Engineer: A lone histidine closes a helix rich in alanine and valine, beside a strand that runs into prolines. That is the site on our target, a cupin type-2 domain-containing protein from Acidimicrobiales.

The target is: MSNSNDTTQTAQTTHTTTAHVLPDPSRPYVLQRDEGVHHHFLDNLATTKIGATAGGAMSAVEFVAPKGFGPPLHQHDDEDEMMVILDGEIVFRSGDIETVARPGATVHLPHGVPHTFQVLSDTARMVSITASRSTPPKFAQMVAALGDHTDEPVLPAPMDIDPVEVAAVCAAHGIEVLGPPPAPLD

The starting minibinder is: MLELEEDGILIKFFYYSKDNWPIVGIAKDEDGKNTYIIYKDDDGDYYLAKYSLSSKKLTSKKIKLD

How do they meet?

Analyst: Binder Trp21 lies against target Pro163, Val177, Gly179, Pro180 and Pro181, while the binder's third and fourth strands cover the helix from Val164 to Ala172. The binder has 66 residues, so higher numbers always belong to the target. All structures and effects here come from computation, not experiment.

Engineer: Should Trp21Phe with Tyr51Phe be considered a gain-of-binding variant?

Analyst: No, it is predicted to lose a great deal of binding, and no reliable complex emerges. Loop residue 21 gets a smaller ring for the proline patch, while position 51, over target Ala168, Val169 and Ala172, loses its hydroxyl. Either could be responsible.

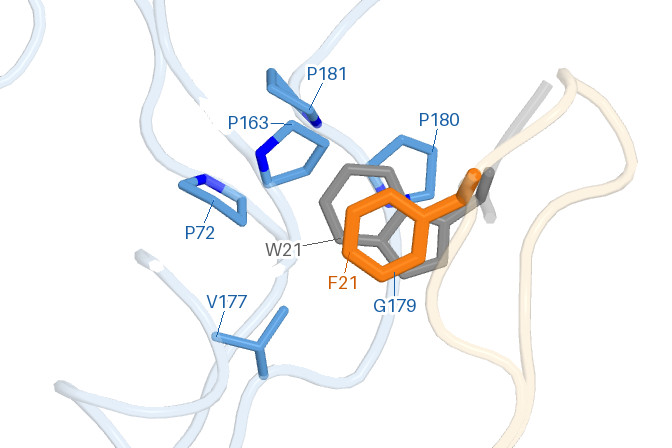
Trp21Phe near target Pro163, Pro180 and Pro181, with the old side chain gray, the new one orange and target residues blue. Dashes in these pictures mark polar contacts in a single prediction; the text counts only contacts that most of the models share.

Engineer: Would Ile37Phe strengthen the binder's grip?

Analyst: No, the predicted grip weakens sharply. Ile37, on the third strand, rests against target Val164, Ala167 and Ala168. Phenylalanine yields no trustworthy pose, probably because its ring cannot fit so close to the helix.

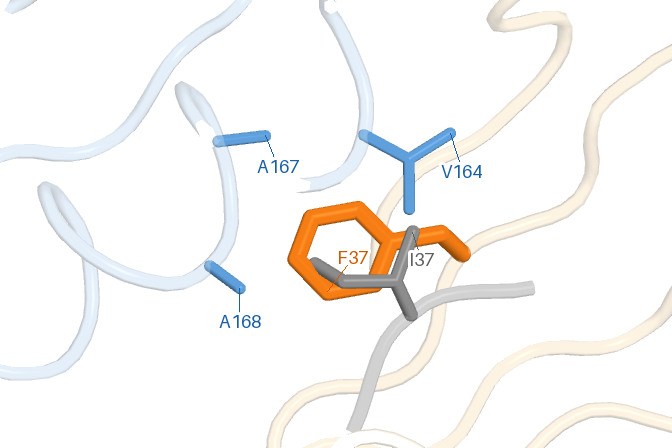
Ile37Phe with target Val164, Ala167 and Ala168.

Engineer: Is binding lower or higher after Asp19Glu?

Analyst: Neither; the prediction is essentially the same, so the starting design stays. The charge is preserved, and neither side chain makes lasting contact with the target from this loop.

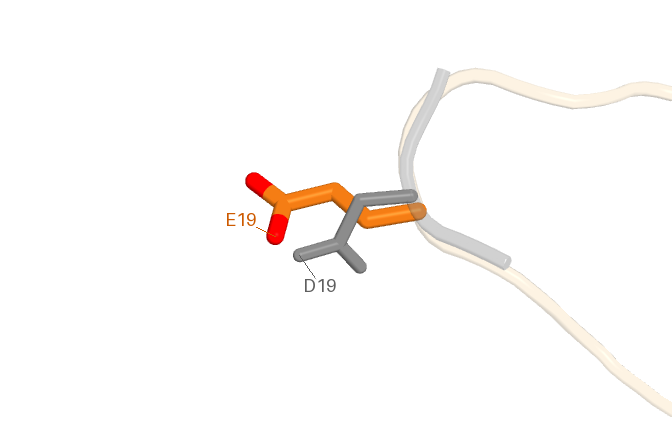
Asp19Glu, with no target residue near enough to draw.

Engineer: How does binding shift, if at all, with Tyr39Arg?

Analyst: It shifts far downward in the model. Both residues touch target Val164 from the third strand, but a charged, flexible chain presumably covers valine less well than a ring. Binder Trp21 also loses Val177, though Tyr16 gains Gly179.

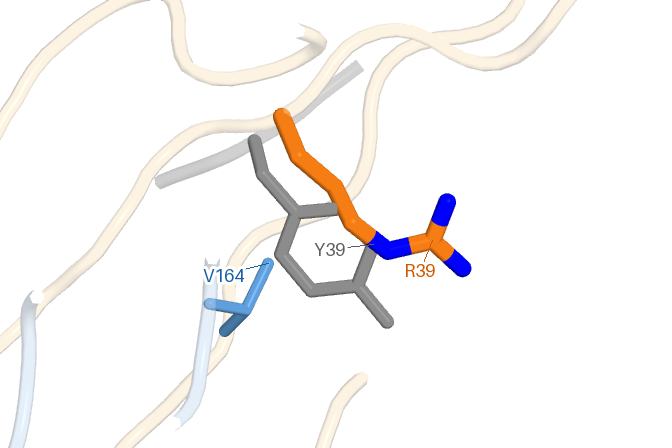
Tyr39Arg with target Val164.

Engineer: Is the Ile37Val candidate a stronger binder than the starting design?

Analyst: Yes, it is predicted to be stronger, and becomes the best design so far. Valine keeps target Val164, Ala167 and Ala168 with one carbon fewer. Nearby, binder Thr35 trades packing on Ala168 for a hydrogen bond to its backbone, and reaches Ala172. The smaller residue may let the strand settle closer.

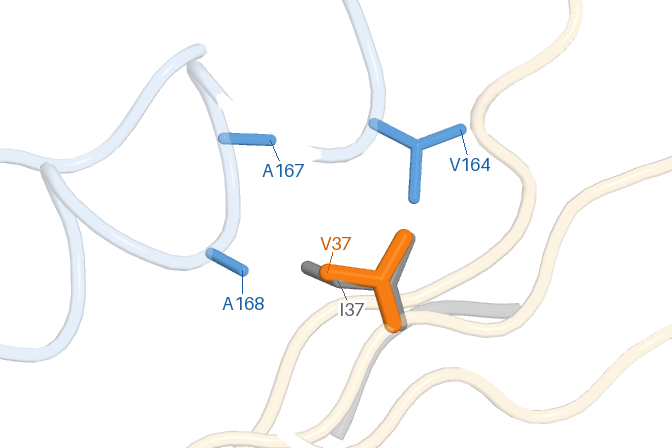
Ile37Val with target Val164, Ala167 and Ala168.

Engineer: Does Tyr39Met count as a gain of binding?

Analyst: No, the computed loss is large. Methionine still touches target Val164, so the contacts don't explain it. Since a greasy chain fares poorly, as a charged one does, tyrosine's shape or hydroxyl may matter.

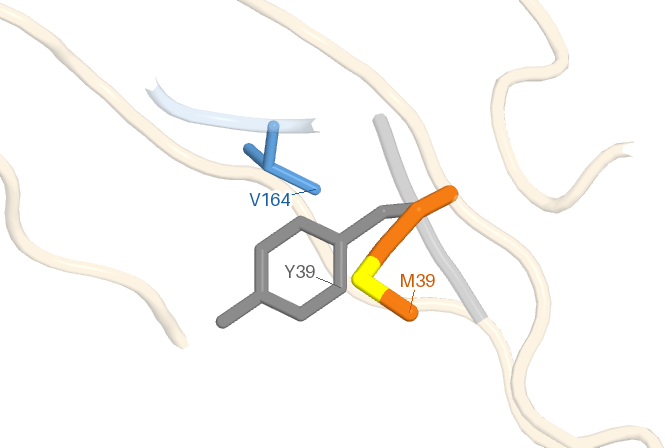
Tyr39Met with target Val164.

Engineer: Would Ile23Phe tighten the grip?

Analyst: No, the modelled grip weakens. Ile23, in a binder loop, only grazes target Pro163, Val164 and Ala167. Phenylalanine presses against Ala167 and reaches Val177 but leaves the first two, so the ring may sit awkwardly at the start of the helix.

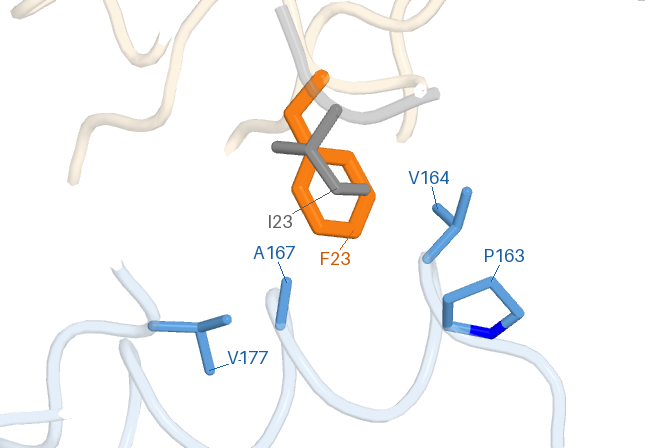
Ile23Phe with target Pro163, Val164, Ala167 and Val177.

Engineer: After Thr35Trp, is binding lower or higher?

Analyst: Much lower, by prediction, with no dependable pose. Binder Thr35 hydrogen-bonds to the backbone of target Ala168 and nestles against Ala171 and Ala172. Tryptophan removes the hydroxyl and is probably too large for that space.

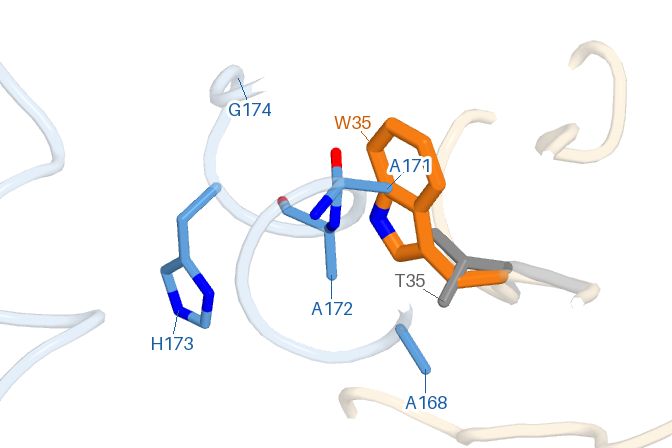
Thr35Trp laid onto the earlier design's pose, with target Ala168, Ala171 and Ala172.

Engineer: Can you tell me whether Tyr15Phe shifts binding?

Analyst: Predicted binding doesn't shift, and the mutation is not kept. Neither ring holds a steady target contact from the first strand, so the hydroxyl seems to contribute little in this pose.

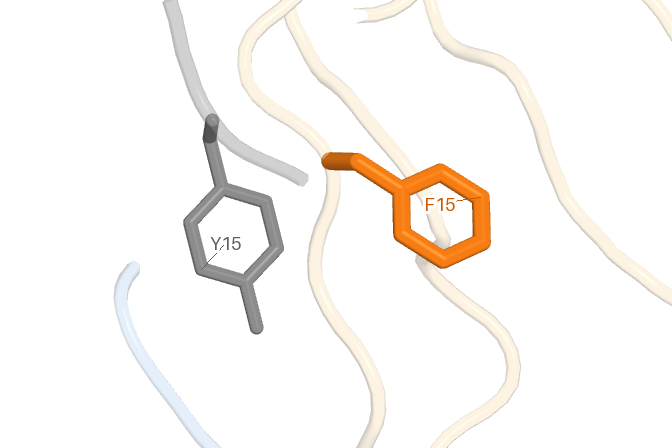
Tyr15Phe, with the old binder laid onto the new pose and no target residue close enough to show.

Engineer: Is Lys18Met with Thr35Ser stronger than the best design so far?

Analyst: Yes, it is predicted to be stronger, and both mutations carry forward. Binder Lys18 has no stable partner, whereas methionine lies against target Pro180, a suitably nonpolar surface. Ser35 keeps threonine's hydrogen bond to the Ala168 backbone and its contacts with Ala171 and Ala172. Because the mutations arrive together, neither can take the credit.

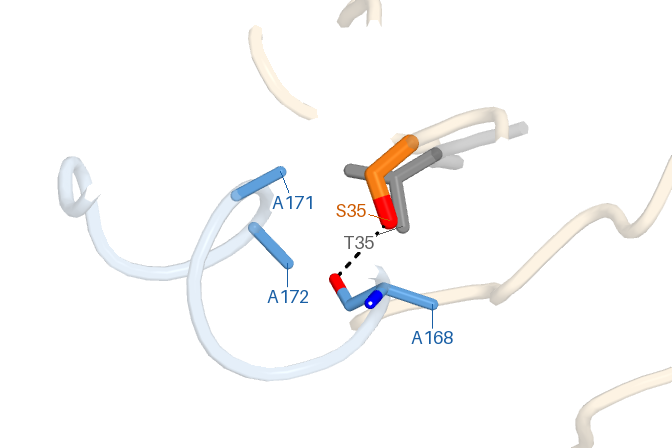
Thr35Ser with target Ala168, Ala171 and Ala172.

Engineer: Should Leu53Phe with Leu58Ile be considered a gain?

Analyst: No, predicted binding falls steeply. Loop residue 53 leaves target His173 for Ala168, and position 58, on the fifth strand, loses its hold on Glu165. The leucines seem to suit opposite ends of the helix, but the two effects cannot be separated.

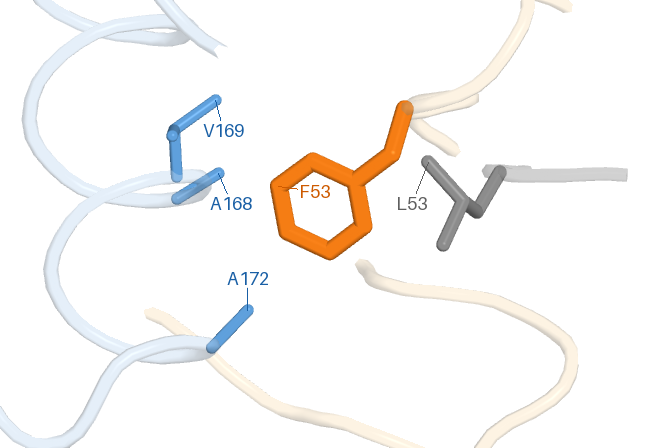
Leu53Phe, with the old binder laid onto the new pose, near target Ala168, Val169 and Ala172.

Engineer: Would Tyr51Leu strengthen the hold on the target?

Analyst: No, the computed hold weakens. From the fourth strand, tyrosine spans target Ala168, Val169 and Ala172. Leucine misses Ala172, and binder Ile23 loses Pro163. Being hydrophobic is apparently not enough without the ring's breadth.

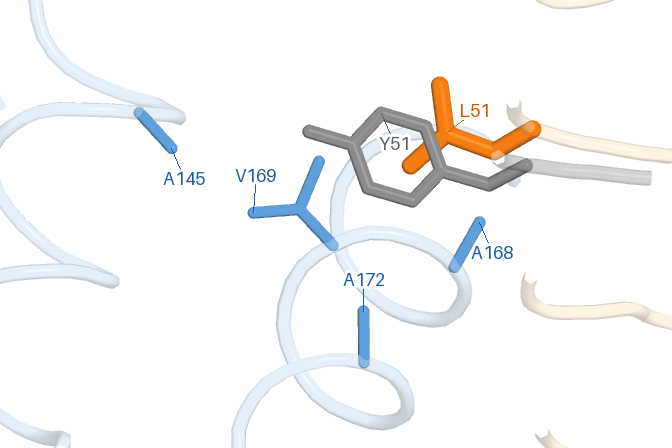
Tyr51Leu with target Ala168, Val169 and Ala172.

Engineer: Is binding lower or higher with Ile26Val?

Analyst: Higher in the prediction, making this the best design so far. This second-strand position switches from target Val177 to Glu176, while binder Phe13 gains Glu176 and Tyr15 gains Gly179. Less bulk may let the binder's first strand approach the target's strand.

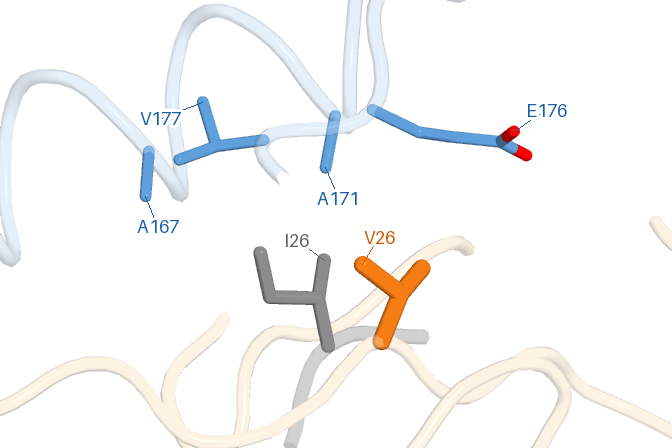
Ile26Val with target Glu176 and Val177.

Engineer: How does binding shift with Lys28Tyr and Ser35Ala?

Analyst: Modelled binding shifts far downward. Binder Lys28, on the second strand, forms salt bridges with target Asp77 and Glu176; tyrosine offers only a hydrogen bond to Asp77. Ala35 keeps serine's contact with Ala171 and adds Ala172. The pose moves, with binder Lys12 and Phe13 leaving Glu176 as Tyr16 engages Val177 and Leu178. Losing the positive charge is a plausible cause, though it is not isolated.

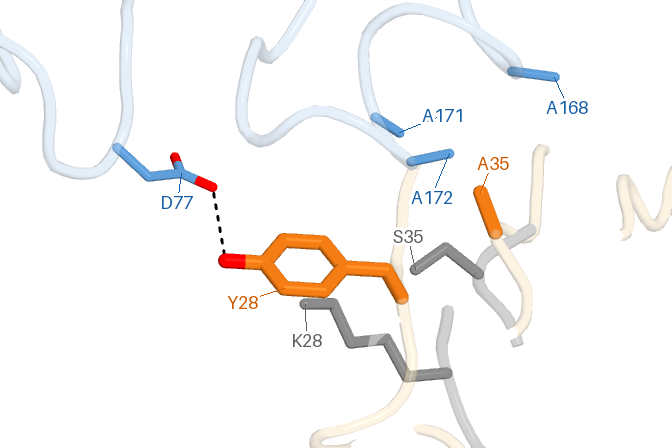
Lys28Tyr and Ser35Ala, with the old binder laid onto the new pose, near target Asp77, Ala171 and Ala172.

Engineer: Is the Val26Lys candidate stronger than the best design so far?

Analyst: No, it is predicted to be far weaker. Lysine touches target Glu176 as valine does, but makes no salt bridge. Binder Lys12 loses its bridges to Asp77 and Glu176, although Ser35 regains its hydrogen bond to the Ala168 backbone. A long, charged chain here may crowd out the existing pairing.

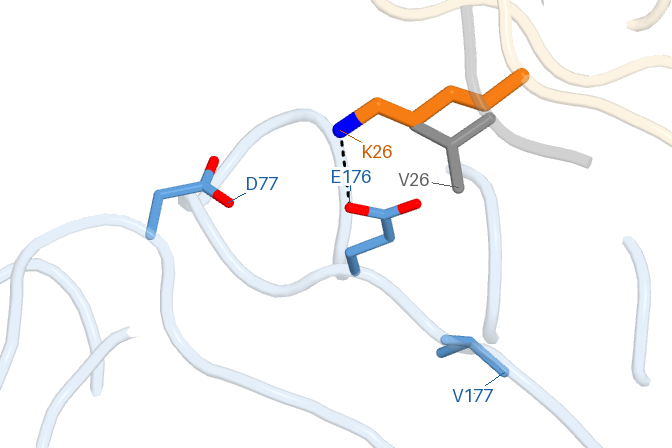
Val26Lys with target Asp77, Glu176 and Val177.

Engineer: Is Tyr51Arg a gain-of-binding variant?

Analyst: No, it loses binding in the model. Arginine keeps target Ala168 and Val169 and adds a salt bridge to Glu165, but misses Ala172, as leucine does. The binder shifts, bringing Tyr16 onto Val177 and Leu178 and breaking Lys12's bridges to Asp77 and Glu176. The new charge pair apparently cannot repay those losses.

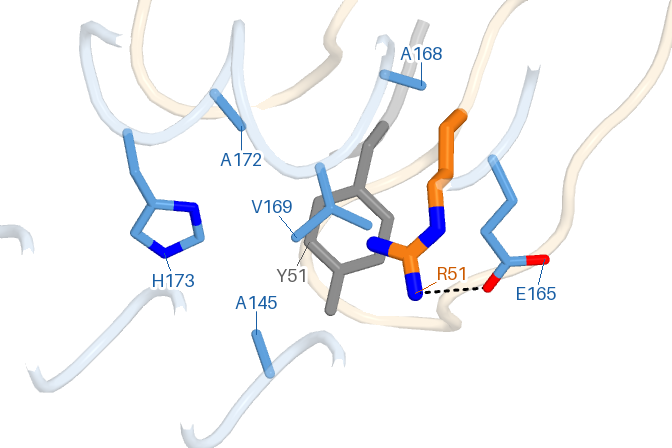
Tyr51Arg with target Glu165, Ala168, Val169 and Ala172.

Engineer: Would Trp21Tyr with Leu58Tyr strengthen the grip?

Analyst: No, the predicted grip weakens. Binder Tyr21 keeps target Gly179 and Pro180 and adds Val177, but gives up Pro72, Pro163 and Pro181. Tyr58 keeps Glu165, reaches Val164 and hydrogen-bonds to Asp162. The pose shifts, Lys12 loses its salt bridges, and binder Lys28 nears the like charge of target Lys138. Reduced proline coverage may contribute, but either mutation could drive the change.

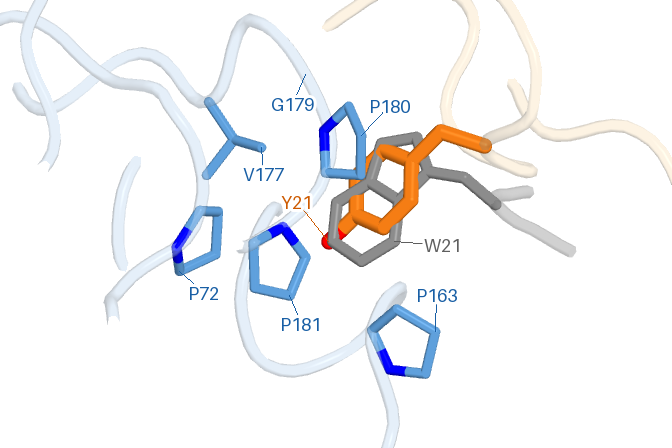
Trp21Tyr with target Pro72, Pro163, Val177, Gly179, Pro180 and Pro181.

Engineer: Which design comes out best overall?

Analyst: The one carrying Lys18Met, Ile26Val, Thr35Ser and Ile37Val. It is predicted to bind far better than the start, with a confidently modelled interface.

Its sequence is: MLELEEDGILIKFFYYSMDNWPIVGVAKDEDGKNSYVIYKDDDGDYYLAKYSLSSKKLTSKKIKLD

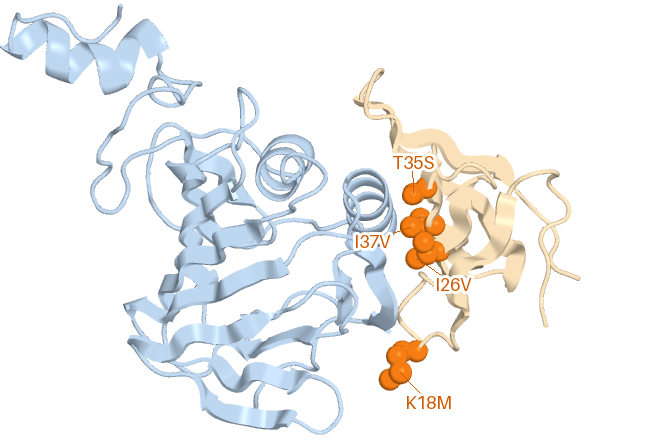
The final complex, with the target pale blue, the binder pale orange and side chains that differ from the start as orange spheres.

Engineer: So what does this target want from a binder?

Analyst: The predictions favor small side chains close to the target: valine at binder position 37 against Ala167 and Ala168, serine or threonine at 35 by Ala171, and valine at 26 beside Glu176. Broad aromatics surround them, with Tyr39 on Val164, Tyr51 reaching Ala172, and Trp21 across the prolines, though tryptophan is only ever replaced alongside another mutation.

In the final model, binder Lys12 and Lys28 pair with the acidic Asp77 and Glu176. Phe13 and Tyr15 line the target's strand, with Tyr15 hydrogen-bonding to the Val177 backbone, while Pro22, Ile23, Leu53 and Leu58 border the helix. Met18 has no steady contact there, so its role is uncertain.

The predictions argue against large rings at 23, 35 and 37, flexible replacements for the tyrosines at 39 and 51, lysine at 26, and new contacts that come at the cost of the salt bridges to Asp77 and Glu176.